Binder edits against a bacterial zinc-finger protein

A tryptophan on one of the target's helices marked the site, with leucines nearby and charged side chains around them. The target was a zinc-finger-containing protein from Pseudomonadota, possibly a single domain of it. All structures and binding outcomes here were computed, and none was measured.

Target sequence: MSKLQTNSQAVPPPNQFWNGTTAICAYCRAPAKLTDFGGERYPYRKDFGLLWVCPRCPDTFVGCHPNTVLPLGRTANKELREAKKAAHEAFDPLWRGKIAIEGCRPHKARKLGYTWLAGRLGIHVDQCHIGWFDIDQCQRVVDVCTPYLRKVA

Starting binder: QLLQLFERFRQRFEQRQRERGIERDDFFDFLFPSPESFERFLRLFREDFEGLSPEQVIERAVLIVEQLFAQ

Here is the predicted structure of the unmutated complex.
């Protein structure tokens, strides 16, 4: 097994956006290209590492888990990336708060957080990772998490 | 004693969530899956609980948790 794969959790089995070796564009279904900094269609002027870039859809890509080629989620255009960001901004404080409450390790807090979130969304925990969500699922994350973040009277 | 205090804390926390309009769910169980997790919380914030009665500990504990998530 390669040390390049740091599987702390949730490396997904093949699905409609990942066939086990290649990310599949969520919009046009073309195989995405694993692209290093400076490569064709690399979206950033700075080195953010390897990205799976759609060869057809503009501004459509996803990053990789650290030191791996495994995608963090489905390829995303700007709209979906913004939705994923909003979902993370709503959800991540909740499991980070658990670290503050009892001092548990970040991986454990995050795993338990996703277990709770899966229950609220009515999906199996194996399917509950924001990186793989569509826009509607990201909005549901925001909706279920935001009430816990509001100031109390 | 710990178990009794823990169950009173659960009830008060969930009451506060209902007062905030939050639909009842298993969020408390995510935060405090066991009396031992509550005990760790009490130790982590022990200075906040020094000298308090059991009732005061419960109220302060709810406040601490709510303030951790407020944005």
């Amino acid at each position: 097994m390669s040390k390049l794969q740091t599987n702390s959790q949730a490396v997904p089995p093949p699905n409609q956006f990942w066939n086990g070796t290649t990310a599949i564009c969520a919009y046009c279904r073309a195989p995405a290209k694993l692209t290093d900094f400076g490569g064709e269609r690399y979206p950033y002027r700075k080195d953010f590492g390897l990205l799976w870039v759609c060869p057809r859809c503009p501004d459509t890509f996803v990053g990789c888990h650290p030191n791996t080629v495994l995608p963090l989620g489905r390829t995303a255009n700007k709209e979906l990336r913004e939705a994923k960001k909003a979902a993370h901004e709503a959800f991540d404080p909740l499991w980070r708060g658990k670290i503050a409450i009892e001092g548990c390790r970040p991986h454990k807090a995050r795993k338990l957080g996703y277990t709770w979130l899966a229950g609220r969304l009515g999906i199996h925990v194996d399917q509950c990772h924001i990186g793989w969500f569509d826009i509607d699922q990201c909005q549901r994350v925001v909706d279920v998490c935001t009430p816990y973040l509001r100031k109390v009277a | 004693q710990l178990l009794q205090l823990f169950e009173r804390f659960r009830q008060r926390f969930e009451q506060r969530q209902r007062e905030r309009g939050i639909e009842r769910d298993d969020f408390f169980d995510f935060l405090f899956p066991s009396p031992e997790s509550f005990e760790r919380f009490l130790r982590l914030f022990r200075e906040d609980f020094e000298g308090l009665s059991p009732e005061q500990v419960i109220e302060r504990a709810v406040l601490i948790v709510e303030q951790l998530f407020a944005q």

The binder ran to residue 71, so higher numbers, such as that tryptophan's, Trp116, belong to the target. Each candidate was made from, and compared with, the best design so far, called the parent.

(1) Phe32Ile was far less likely to bind, by the model. The binder's loop phenylalanine had rested against target Ile101, whereas isoleucine made only a backbone hydrogen bond to Lys98. Binder Arg20 and Glu66 also left Val152, suggesting that removing the ring disturbed the wider fit. The parent stayed.

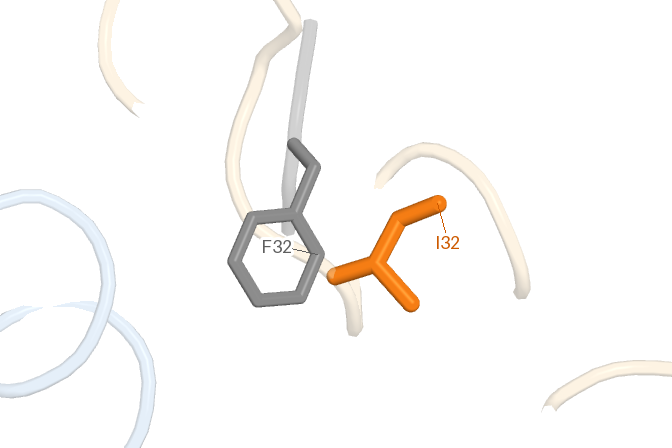
Phe32Ile, with the old binder laid onto the new pose and no target residue near enough to draw; close-ups show old side chains gray, new ones orange and target residues blue. Here and below, any dashes link polar atoms that lie close in one sampled model; only those that persist from model to model count as bonds in the text.

(2) Ile22Leu ranked better and became the parent. Both loop side chains lay against target Pro147 and Tyr148, but leucine branches farther from the backbone and may have fitted them more comfortably. Nearby, binder Glu23 reached Arg120 and Asp25 gained a hydrogen bond to Trp116, although Arg20 lost its bond to the Arg150 backbone.

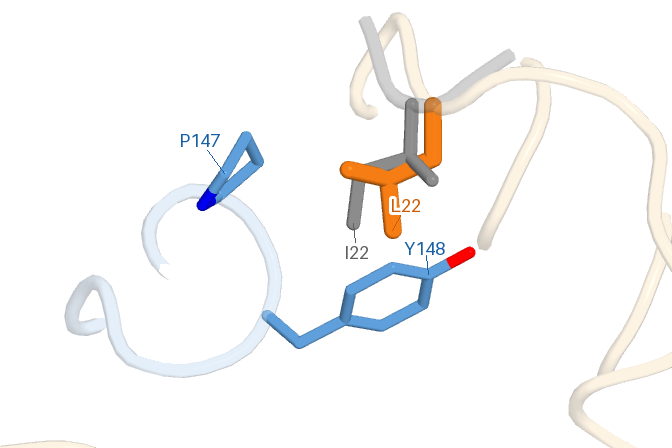
Ile22Leu beside target Pro147 and Tyr148.

(3) Arg20Leu was a predicted loss and was dropped. This residue in the binder's first helix touched target Val152 before and after, so its own contacts explained little. Elsewhere, binder Glu23 slipped from Arg120 and Phe69 from Pro93.

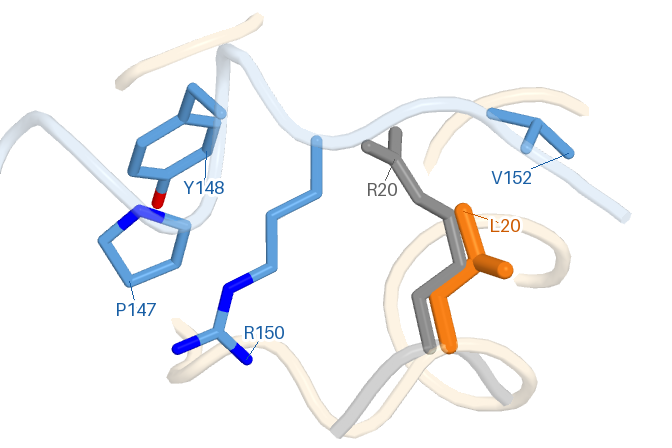
Arg20Leu with target Pro147, Tyr148, Arg150 and Val152.

(4) Leu68Ile was expected to help, and it was carried forward. In the fourth helix, leucine had covered target Ala100 and Ile101, while isoleucine covered Gly97 and Ala100. Glycine leaves a helix surface exposed, which may have suited a side chain branched close to its own backbone.

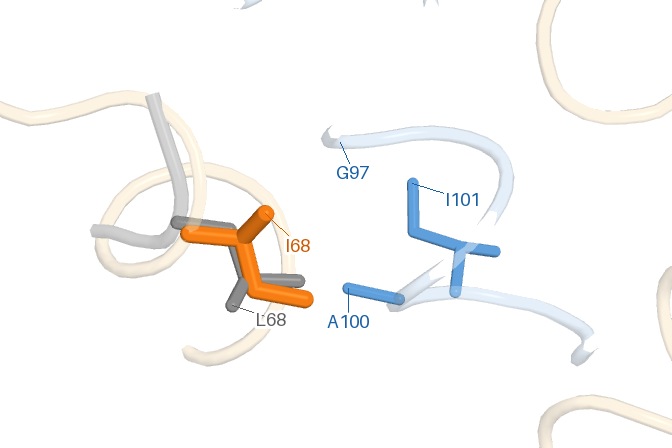
Leu68Ile facing target Gly97, Ala100 and Ile101.

(5) Phe69Tyr ranked about level with the parent, which was retained. The ring, also in the fourth helix, kept target Leu94, Gly97 and Ile101, traded Pro93 for Leu149, and added hydrogen bonds to the backbone of Leu94 and Lys98. Those bonds perhaps only repaid the cost of taking a hydroxyl out of water.

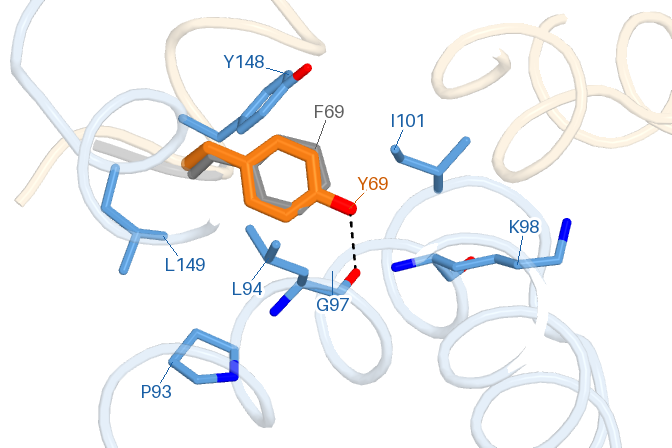
Phe69Tyr among target Pro93, Leu94, Gly97, Lys98, Ile101, Tyr148 and Leu149.

(6) Ser37Asp was expected to hurt and was discarded. Serine, in the third helix, had hydrogen-bonded to target Glu102. Aspartate formed salt bridges with Lys98 and Lys108 but put a negative charge beside Glu102, and binder Phe30 lost its backbone bond to Lys98. These costs probably outweighed the new bridges.

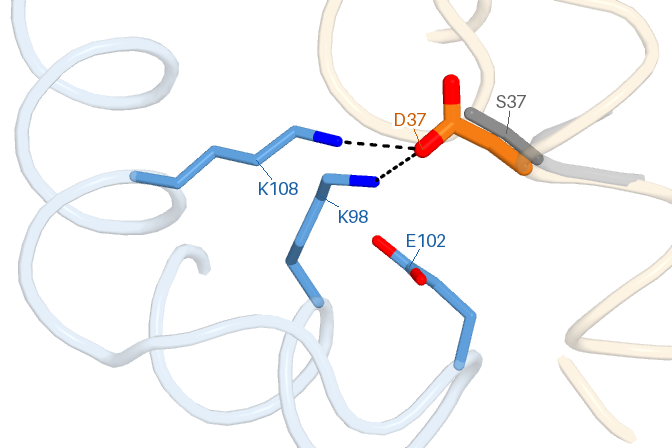
Ser37Asp near target Lys98, Glu102 and Lys108.

(7) Arg40Met ranked worse, leaving the parent in place. One helical turn along, methionine preserved arginine's packing against target Glu102 but could not replace its salt bridge. That pairing appeared to be worth more than relief from the like charge of Lys108.

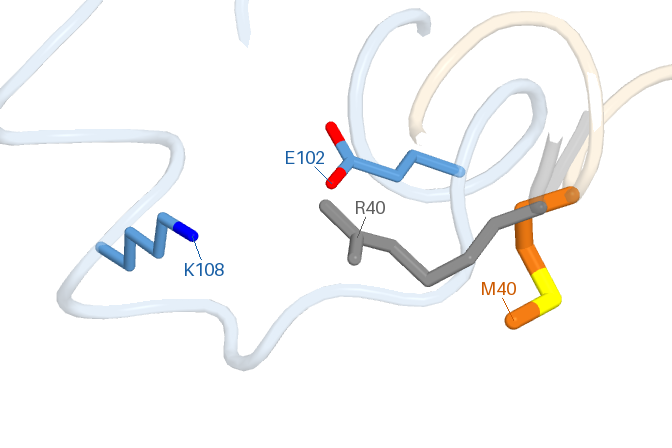
Arg40Met with target Glu102 and Lys108.

(8) Phe30Leu brought a large predicted loss and was set aside. From the second helix, phenylalanine had nestled among target Leu94, Trp95, Lys98, Leu112, Gly113 and Trp116. Leucine kept the backbone bond to Lys98 but packed only against Leu112 and Trp116, and binder Asp25 lost its hydrogen bond to Trp116. A smaller hydrophobic side chain apparently left this pocket underfilled.

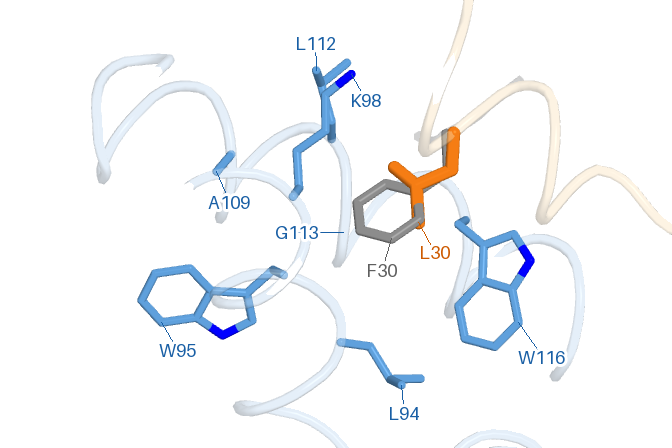
Leu replacing Phe30 among target Leu94, Trp95, Lys98, Ala109, Leu112, Gly113 and Trp116.

(9) With Leu22Lys, the model made binding much less likely, so leucine stayed. Lysine still lay on target Pro147 and Tyr148, but the neighboring binder contacts from Glu23 to Arg120 and from Asp25 to Trp116 were weakened or lost. A flexible, charged chain may have steadied the loop poorly on this largely nonpolar patch.

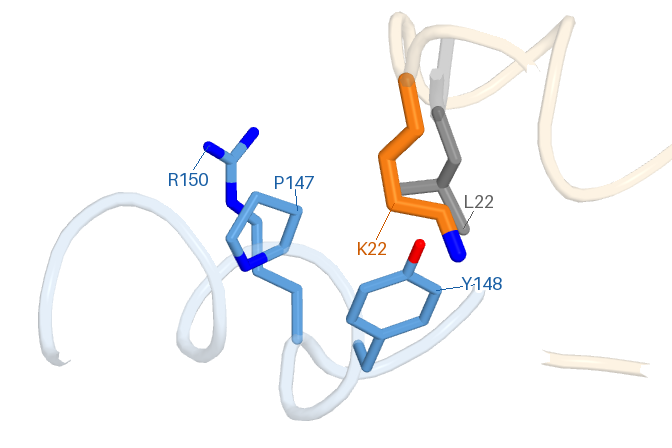
Leu22Lys near target Pro147, Tyr148 and Arg150.

(10) Gln71Asn made little predicted difference and was not adopted. The binder's last residue had packed against target Leu149 and shared a backbone hydrogen bond with it, while asparagine only grazed it. That terminal attachment seemed dispensable.

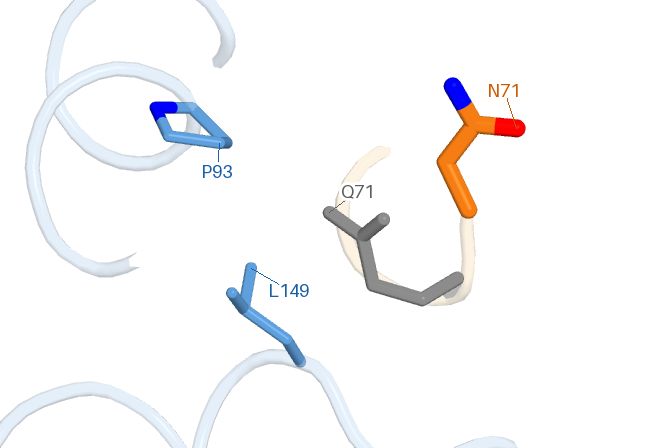
Gln71Asn with target Pro93 and Leu149.

(11) Asp26Gly/Leu44Arg was a predicted gain and became the parent. Loop position 26 only brushed target Trp116 in either form. In the third helix, Arg44 kept leucine's contact with Glu102, reached Gly103 and hydrogen-bonded to the Ala100 backbone. Binder Asp25 also gained a backbone bond to Trp116. Either a more flexible loop or the new polar contact could have contributed, since the edits came together.

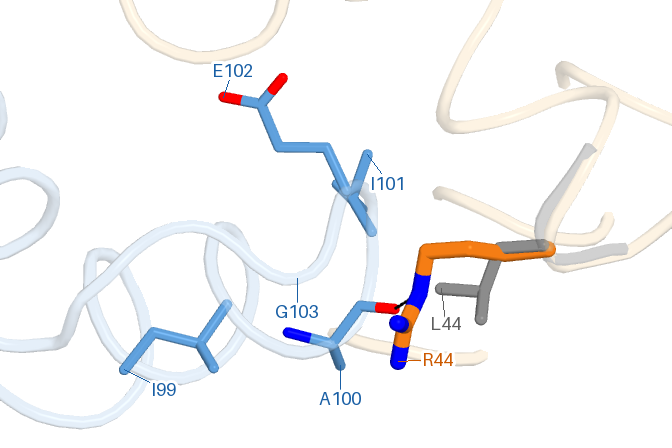
Leu44Arg beside target Ile99, Ala100, Ile101, Glu102 and Gly103.

(12) Phe30Asp/Ala70Arg ranked far worse and was abandoned. Phe30 had filled the pocket by target Trp116, and Ala70, in the binder's tail, had touched Lys151. No reliable pose emerged, so new contacts could not be read. A charge in the hydrophobic pocket was a plausible cause, but the arginine's share remained unknown.

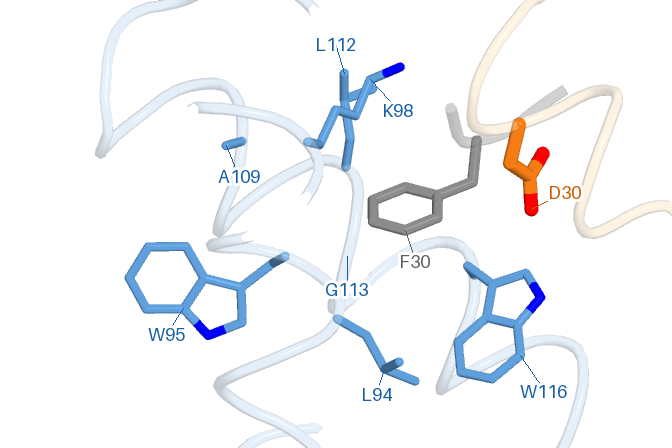
Phe30Asp with target Leu94, Trp95, Lys98, Ala109, Leu112, Gly113 and Trp116.

(13) Gln17Met/Ile68Gln left the ranking roughly unchanged, and the parent stood. In the first helix, methionine settled onto target Tyr148, which glutamine had scarcely reached. Gln68 held Ile101 alone, where this parent's isoleucine had also covered Gly97 and Ala100. Binder Glu23 and Asp25 lost their salt bridges to Arg120. Gains and losses may have canceled.

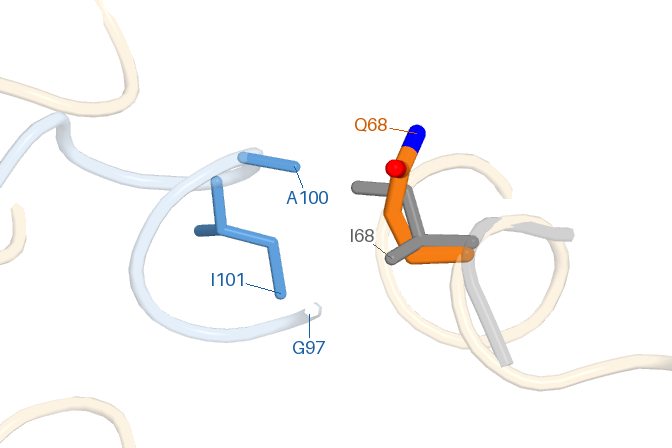
Ile68Gln facing target Gly97, Ala100 and Ile101.

(14) Gln17Glu/Leu22Gly was less likely to bind, by the model, and went no further. Glu17 merely skimmed target Tyr148 and Arg150, while glycine gave up leucine's hold on Pro147 and Tyr148. Binder contacts with Lys151 and Val152 also disappeared. The missing leucine offered a likely explanation, though it was not isolated.

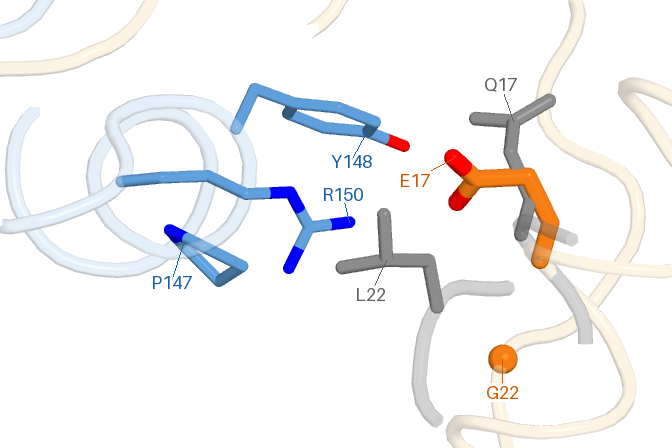
Leu22Gly and Gln17Glu near target Pro147, Tyr148 and Arg150.

(15) Phe30Glu/Phe41Met was expected to hurt greatly and was not kept. Glutamate reached target Leu112, Gly113 and Trp116 but lost Leu94, Trp95 and Lys98. Met41, in the third helix, still touched Ile101 as phenylalanine had. The result fitted the pocket's apparent preference for a large nonpolar ring, although the second edit may have contributed.

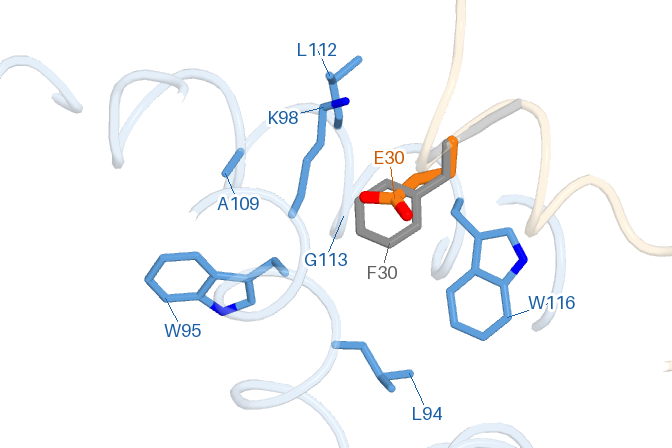
Phe30Glu among target Leu94, Trp95, Lys98, Ala109, Leu112, Gly113 and Trp116.

(16) For Leu22Tyr/Ser37Arg, the outcome was a predicted loss, and the parent remained. Tyrosine kept target Pro147 and Tyr148, while Arg37 replaced serine's hydrogen bond to Glu102 with a salt bridge, close to positive Lys108. Binder Glu23 lost its bridge to Arg120. Extra bulk at 22 or repulsion at 37 could have been responsible.

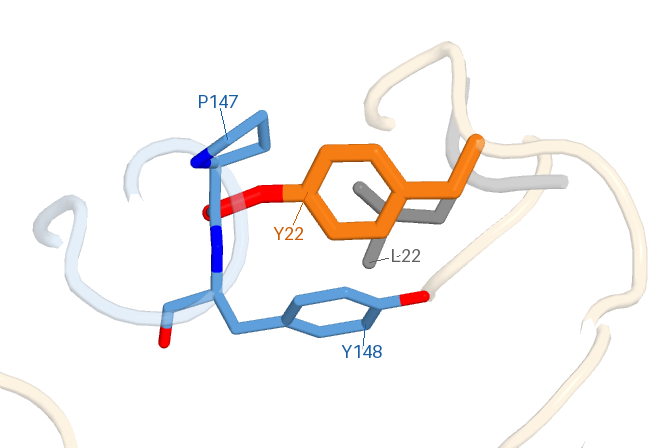
Leu22Tyr beside target Pro147 and Tyr148.

(17) Arg44Asn ranked about the same and did not replace the parent. Asparagine still touched target Glu102 and hydrogen-bonded to the backbone of Ile101 and Glu102 instead of Ala100, while binder Ile68 lost Ile101. A neutral side chain able to bond to the backbone seemed to serve as well as a charged one.

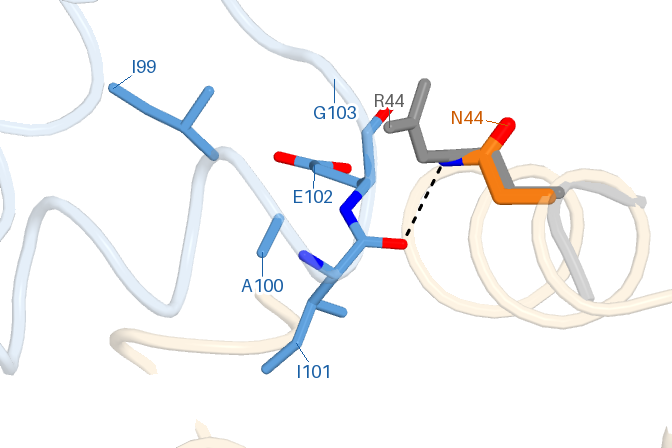
Arg44Asn beside target Ile99, Ala100, Ile101, Glu102 and Gly103.

The best design overall was candidate 11, carrying Ile22Leu/Asp26Gly/Leu44Arg/Leu68Ile. It ranked far better than the starting binder, and its interface was predicted with confidence.

Final binder: QLLQLFERFRQRFEQRQRERGLERDGFFDFLFPSPESFERFLRRFREDFEGLSPEQVIERAVLIVEQIFAQ

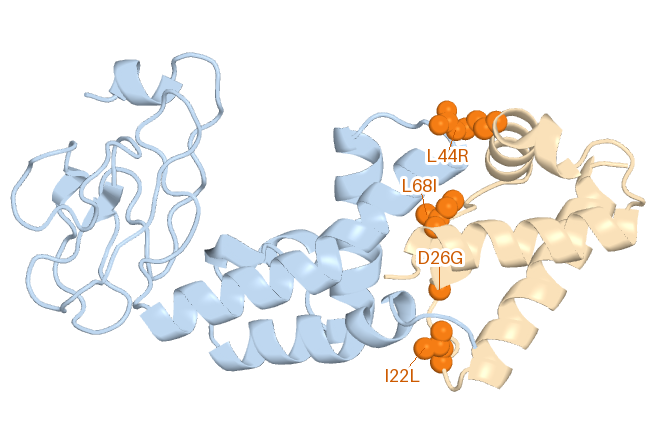
The final complex, with the target pale blue, the binder pale orange and side chains differing from the start as orange spheres.

The predictions favored a hydrophobic center with carefully placed polar edges. The binder needed its phenylalanines at 30, in the pocket by target Trp95 and Trp116, and at 32, against Ile101. Leucine did best at 22, over Pro147 and Tyr148, and isoleucine improved on leucine at 68, over Gly97 and Ala100. Position 69 accepted either phenylalanine or tyrosine. Binder Phe27 and Asp25 also contacted Trp116 and Tyr148 but were never varied.

Around target Glu102, the model favored a small neutral hydrogen-bonder at 37 and arginine at 40, and accepted arginine or asparagine at 44. Arginine also outranked leucine at 20. The predictions argued against shrinking or charging position 30, putting lysine at 22, or placing an acid at 37, even one that formed new salt bridges.